# Editing a minibinder against inosine-5'-monophosphate dehydrogenase

An arginine stands among the valine, methionine and alanine side chains of a helix in inosine-5'-monophosphate dehydrogenase from Rhodobacterales, placing a positive charge in a largely nonpolar strip. The starting design, a 79-residue minibinder, lays two helices along this site.

Target sequence: MTIKRLLKDLDLRVRTIKPTALISEAIIQLARDDTSALVVTDDNHLVLGILSSSDIVKYLNQNGGPLEQLLVSNLMTHDVISCDATENVERIEQLMIEHQVRHIPVTRDGKLSAVVNTLDVVRFRMQSAEAEAGQLRNYVSGVA

Starting binder sequence: MSRRERRRRRRRARAFLRERIRSGRFIIRLIRSALENRGGEFSPEERELLRRFLARFERFNREWERFLAREERRARRER

Every structure here is predicted, and every binding outcome is inferred from those predictions rather than measured. Each step edits the template, meaning the best design so far.

## 1. S23E and F53L

With S23E and F53L, the design is less likely to bind, by the model. In binder helix 1, S23 hydrogen-bonds to target R125, whereas glutamate forms a salt bridge with it but sits near the like-charged target E132. In helix 2, F53 covers target V122, R123 and M126, while leucine reaches only V122. Repulsion or lost packing could be responsible, and the starting design remains the template.

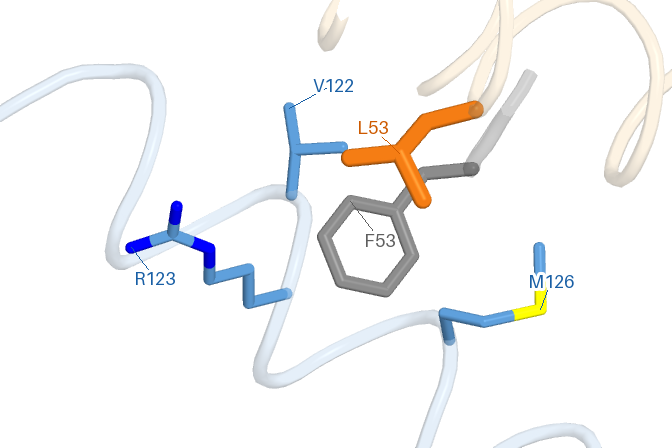
F53L beside target V122, R123 and M126, with the old side chain gray, the new one orange and target residues blue. Throughout, dashed lines are the polar contacts of just the one model drawn; the text follows the consensus of the predictions, so the two can differ.

## 2. R9A and R38V

R9A and R38V leave the predicted chance of binding about the same. In helix 1, alanine gives up the packing and backbone hydrogen bond that R9 makes with target Y139. Valine still rests against target Q100 but cannot reproduce the hydrogen bond from R38 to its backbone. These arginine contacts appear dispensable, though neither edit is adopted.

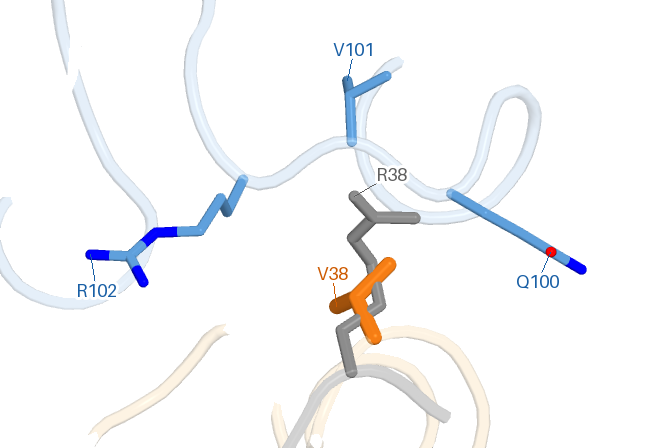
R38V near target Q100, V101 and R102.

## 3. L17Q and A34V

The model finds L17Q with A34V far less likely to bind. Binder position 17 still meets target L136, and position 34 still only grazes target T118. Elsewhere in helix 1, R10, F16 and R22 lose their respective contacts with target V143, L136 and E90. A polar amide may sit poorly against leucine, or the branched valine may disturb the helix. Both edits are dropped.

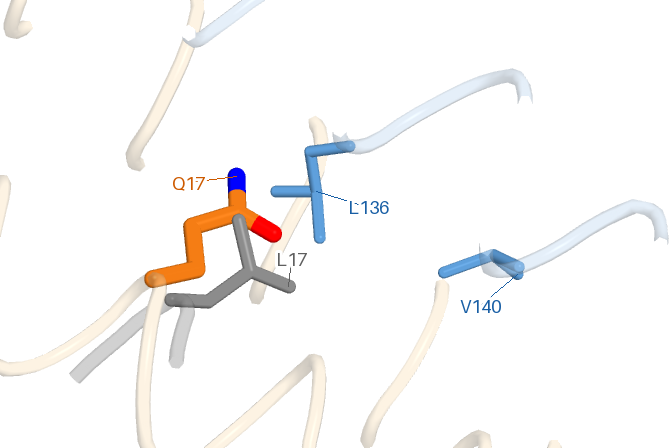
L17Q with target L136 and V140.

## 4. L30G and F42A

L30G and F42A make binding far less likely in the model. Binder L30 ordinarily nestles among target E93, M96, I97, T118 and V121, while F42, in the binder's loop, lies against target R102 and T118. The variant cannot be placed reliably, so its contacts are unknown. Removing both hydrophobic side chains plausibly leaves this patch unfilled, and the template stands.

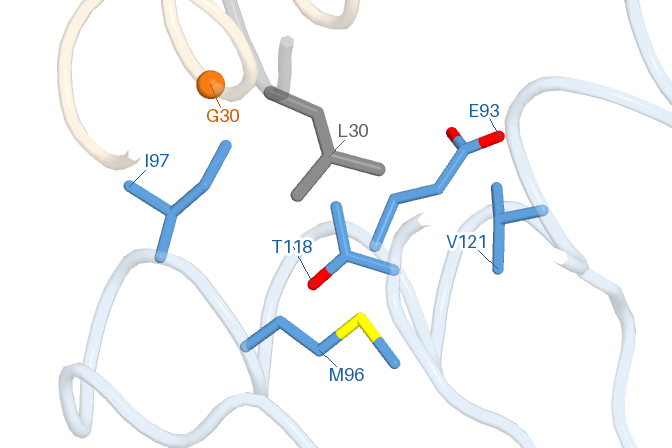
L30G among target E93, M96, I97, T118 and V121.

## 5. R20L and F67L

After R20L and F67L, the modelled likelihood of binding falls. The salt bridge from binder R20 to target E132 becomes simple packing, and binder position 67 shifts from target R137 to L136. Binder W64 also loses target A133 and L136, and binder S23 loses its backbone hydrogen bond to target R125. The missing charge pair or the rearranged packing may be the cost, and neither edit is kept.

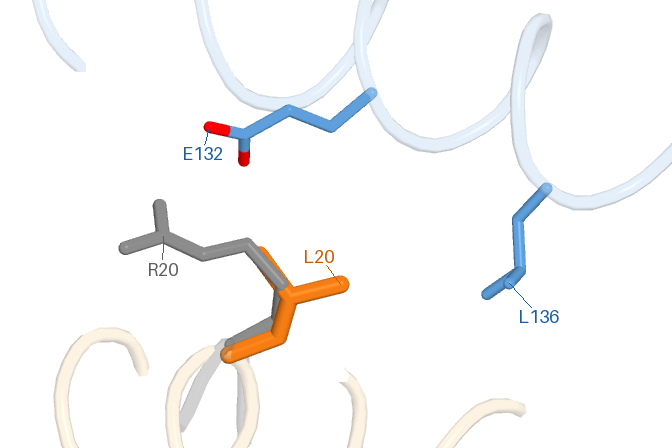
R20L next to target E132 and L136.

## 6. L30N and R38Q

A design carrying L30N and R38Q is far less likely to bind, by the model. It has no dependable placement to compare with the template, where L30 fills the patch around target M96 and V121 and R38 contacts target Q100. Asparagine is close to leucine in size, but burying its amide in mostly nonpolar surroundings is probably unfavorable. The pair is discarded.

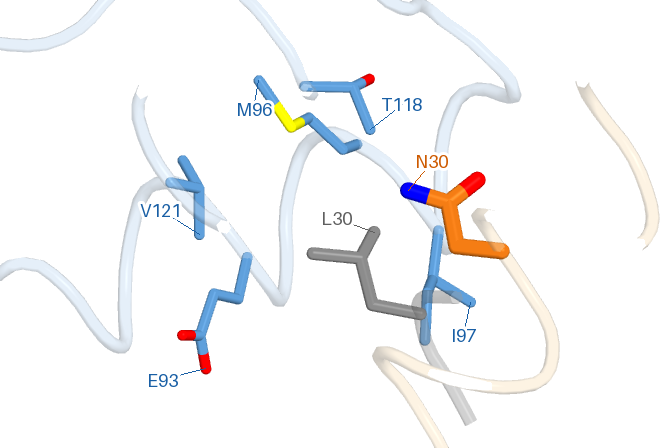
L30N with target E93, M96, I97, T118 and V121.

## 7. S33N and R38Q

With S33N and R38Q, the design is more likely to bind, by the model. Binder S33 has no consistent partner, whereas the longer asparagine hydrogen-bonds to target Q100. Glutamine at 38 preserves the bond to the Q100 backbone, and binder R20 adds packing against target E132. The new hydrogen bond may help, although neither edit is tested alone. Tolerance of R38Q here also points to L30N as the likely problem in step 6. This design becomes the template.

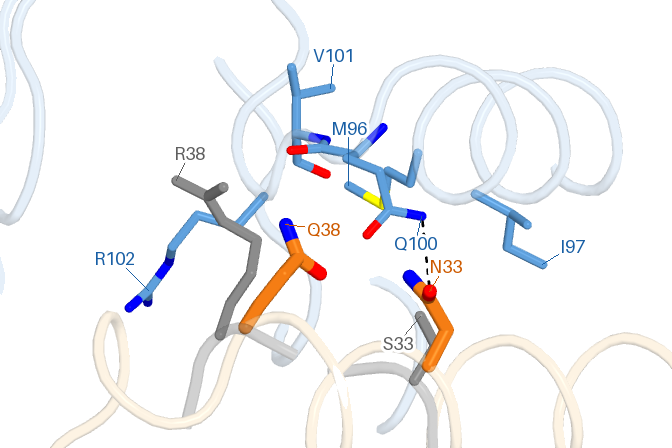
R38Q and S33N beside target M96, I97, Q100, V101 and R102.

## 8. R9Q and E19R

R9Q and E19R lower the predicted likelihood of binding. Glutamine only brushes target Y139, against which binder R9 packs. Arginine at 19 removes a like-charge pairing with target E90 but finds no steady partner, and binder R22 loses its salt bridge to E90. Reversing an apparently unfavorable charge therefore need not create a useful contact. The template is unchanged.

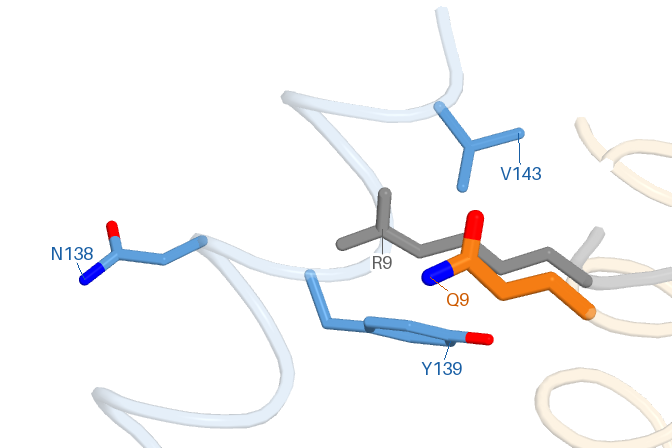
R9Q near target N138, Y139 and V143.

## 9. R29V and L49R

Binding becomes far less likely, by the model, with R29V and L49R. In the template, R29 lies against target I97, and L49 lightly touches target L119 and R123. The variant's position is too uncertain to assign contacts. An arginine near R123 might be repelled, and valine is both short and poorly suited to helices. Neither edit carries forward.

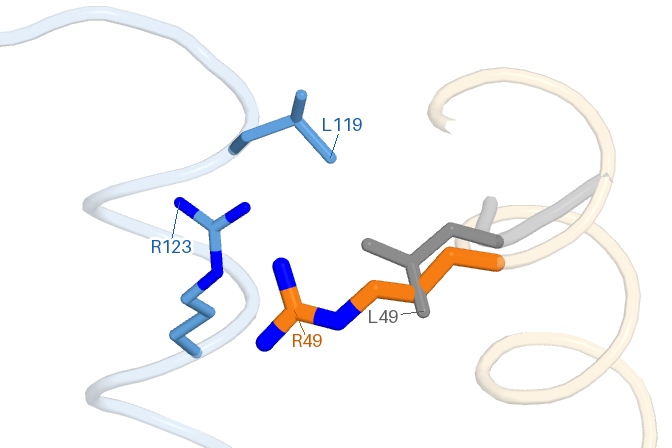
L49R, with the variant laid onto the template's pose, near target L119 and R123.

## 10. L17R and E19D

L17R with E19D gives a design predicted to be far less likely to bind. Binder position 17 leaves target L136 for Y139, and aspartate at 19 makes no lasting contact. The salt bridges from binder R22 to target E90 and from binder E46 to target R102 disappear. Together with step 3, this suggests that position 17 suits a nonpolar side chain, though both steps include another edit. The template is retained.

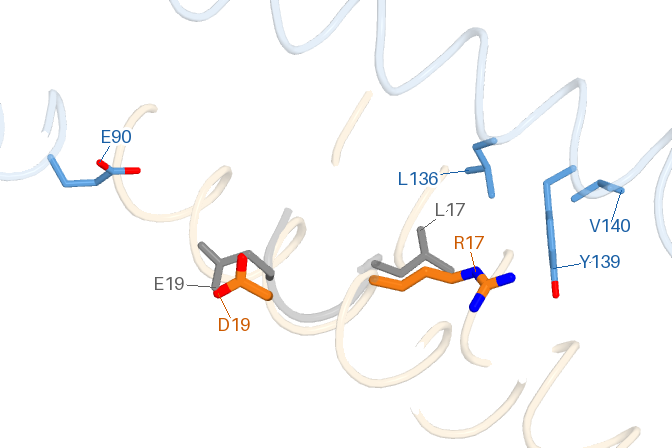
L17R and E19D with target E90, L136, Y139 and V140.

## 11. R10K and L50K

The model judges R10K with L50K far less likely to bind. In the template, R10 only skims target V143, while L50 packs against target L119. No trustworthy pose emerges for the variant. Because R10K conserves charge at a marginal contact, the lysine facing a nonpolar leucine is the likelier cause. Both edits are set aside.

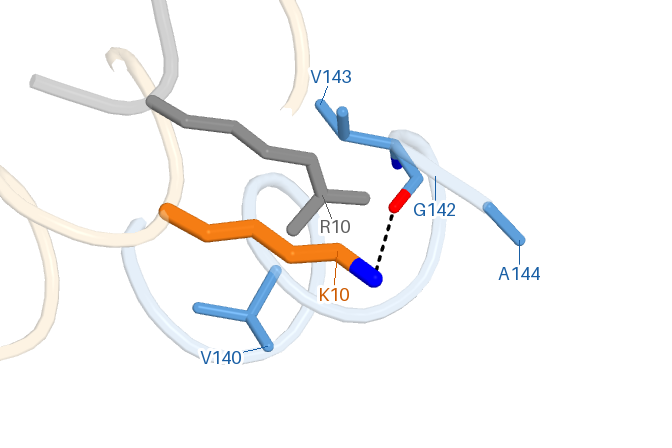
R10K beside target V140, G142, V143 and A144.

## 12. R9I and L50F

R9I and L50F leave the design less likely to bind, by the model. Isoleucine adds target V143 to the existing Y139 contact, and phenylalanine spreads from target L119 onto T118 and V122. However, binder F42 loses T118 and binder E46 loses its salt bridge to target R102, while binder E41 trades its backbone hydrogen bond to R102 for packing and a salt bridge. The larger ring may displace its neighbors, and the pair is not kept.

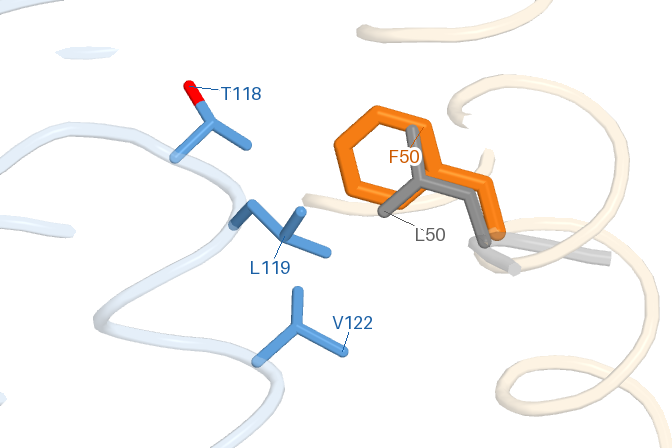
L50F against target T118, L119 and V122.

## 13. S23D and F53Y

With S23D and F53Y, the design is predicted to be about as likely to bind as the template, which stays in place. Aspartate exchanges serine's hydrogen bonds to target R125 for a salt bridge, perhaps offset by its proximity to target E90. Tyrosine retains target V122, R123 and M126, unlike the leucine of step 1, suggesting that an aromatic ring spans this surface better.

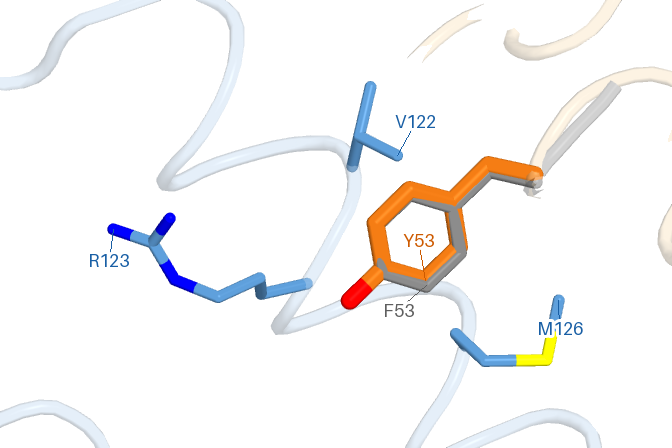
F53Y with target V122, R123 and M126.

## 14. N33T and F57I

N33T and F57I sharply reduce the modelled likelihood of binding. Binder N33 hydrogen-bonds to target Q100, and binder F57 lies across target R125 and M126. The variant has no reliable placement, but both replacements branch close to the backbone and might fall short of those partners or strain their helices. The template keeps N33 and F57.

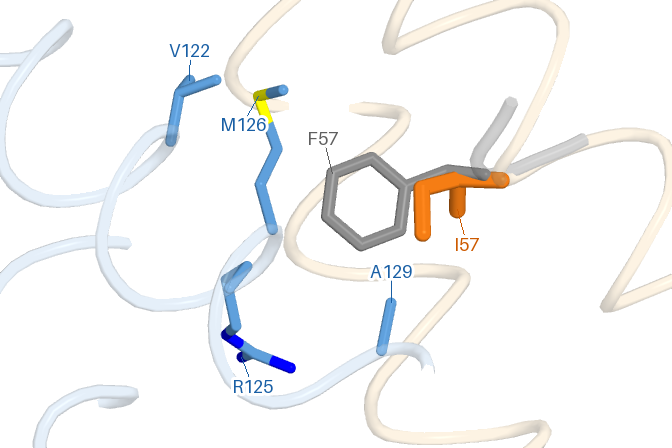
F57I near target V122, R125, M126 and A129.

## 15. L30A and E71D

By the model, L30A with E71D is far less likely to bind. The edits shorten the binder leucine that fills the patch around target M96 and V121, and the helix 2 glutamate that meets target V140. The new contacts cannot be established, and the pair is dropped. Glycine, asparagine and alanine at 30 all accompany the same loss of a dependable pose, suggesting a need for hydrophobic bulk there.

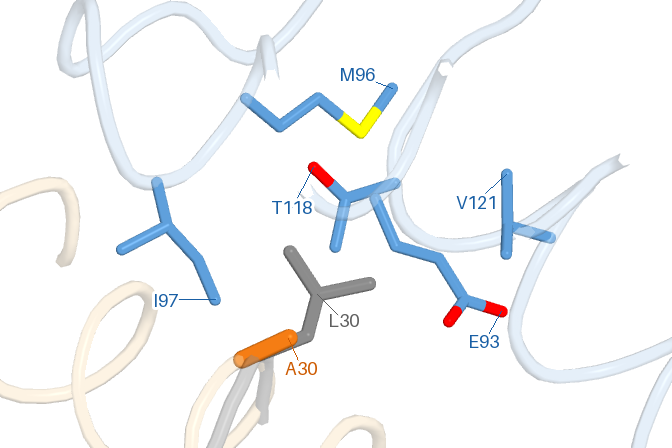
L30A, with the variant laid onto the template's pose, among target E93, M96, I97, T118 and V121.

## 16. R29G and E41R

R29G and E41R make binding less likely in the model. Glycine retains little of binder R29's contact with target I97. Binder E41 hydrogen-bonds to target S54 and pairs with target K58; arginine loses both while remaining against target R102, whose salt bridge to binder E46 breaks. A positive side chain probably suits this basic corner poorly, though glycine may also loosen helix 1. Neither edit is adopted.

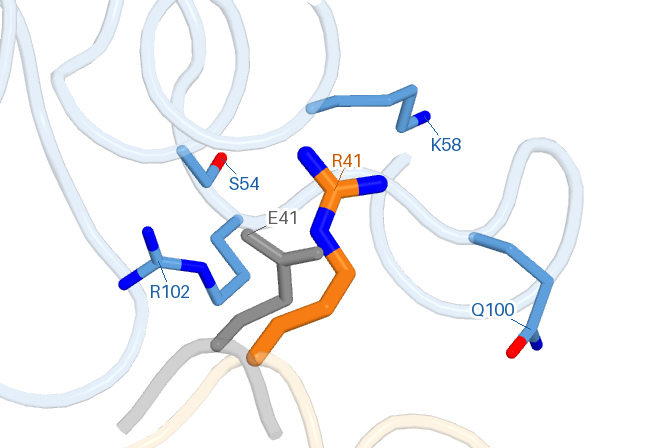
E41R beside target S54, K58, Q100 and R102.

## 17. R29Y and F60H

The predicted chance of binding drops steeply with R29Y and F60H. Tyrosine maintains the contact with target I97, but adjacent binder L30 loses target M96, T118 and V121. Histidine at 60 keeps target M126 while giving up A129 and E130. Either the unseating of L30 or the smaller, more polar ring at 60 could account for the result. The template stays as it is.

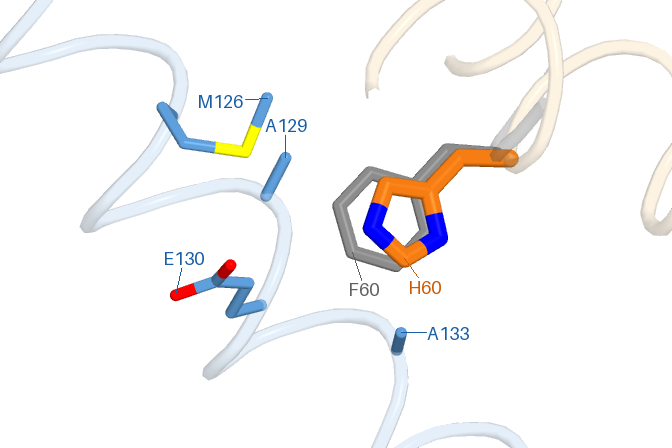
F60H with target M126, A129, E130 and A133.

## 18. A13T and F26L

A13T and F26L yield a design that is more likely to bind, by the model. In the template, F26 only grazes target E93, Q94 and I97, whereas leucine settles against E90, E93 and Q94. Threonine at 13 touches target Y139 more lightly than alanine does. Elsewhere, binder E41 and W64 gain packing against target R102 and E132, respectively, and binder E46 loses its salt bridge. A closer fit at 26 is a plausible explanation, but the edits are not separated. Both carry forward.

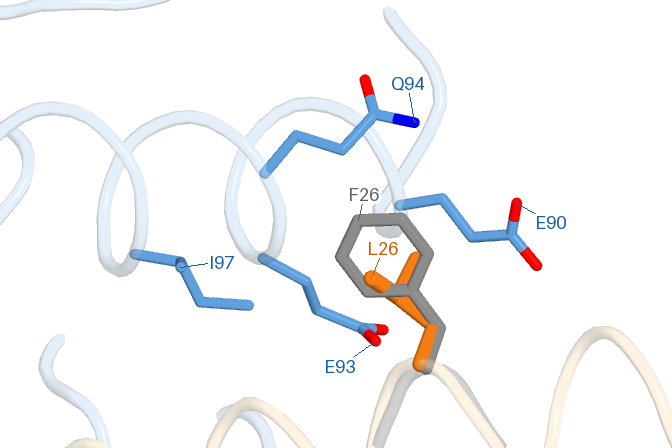
F26L beside target E90, E93, Q94 and I97.

## The final design and what the target favors

The best design overall carries A13T, F26L, S33N and R38Q. It has a confidently predicted interface and is more likely to bind than the starting design, by the model.

Final binder sequence: MSRRERRRRRRRTRAFLRERIRSGRLIIRLIRNALENQGGEFSPEERELLRRFLARFERFNREWERFLAREERRARRER

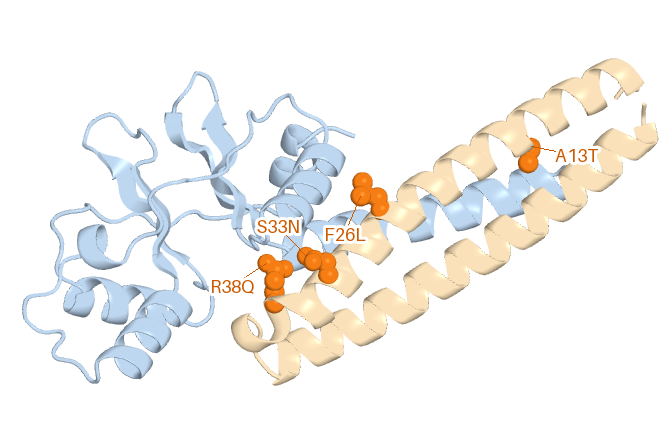
The whole final complex, with the target pale blue, the binder pale orange and side chains that differ from the start as orange spheres.

Because all edits come in pairs, preferences at single positions are inferences. The predictions favor a hydrophobic binder face, most clearly a leucine at 30 against target M96, I97, T118 and V121. Leucine also appears to suit binder positions 17, 26 and 50, while aromatic side chains at 53, 57, 60 and 64 cover the target helix from V122 to L136.

Around this core, the predictions favor amides at binder positions 33 and 38 for target Q100, an acid at 41 for target K58 and R102, and arginines at 20 and 22 for target E132 and E90. Binder S23 serves target R125 without needing a charge, and no design that replaces binder R29 matches its template. The predictions argue against shrinking position 30, putting polar or charged groups at 17, 30 or 50, and adding bulk that gains contacts at its neighbors' expense.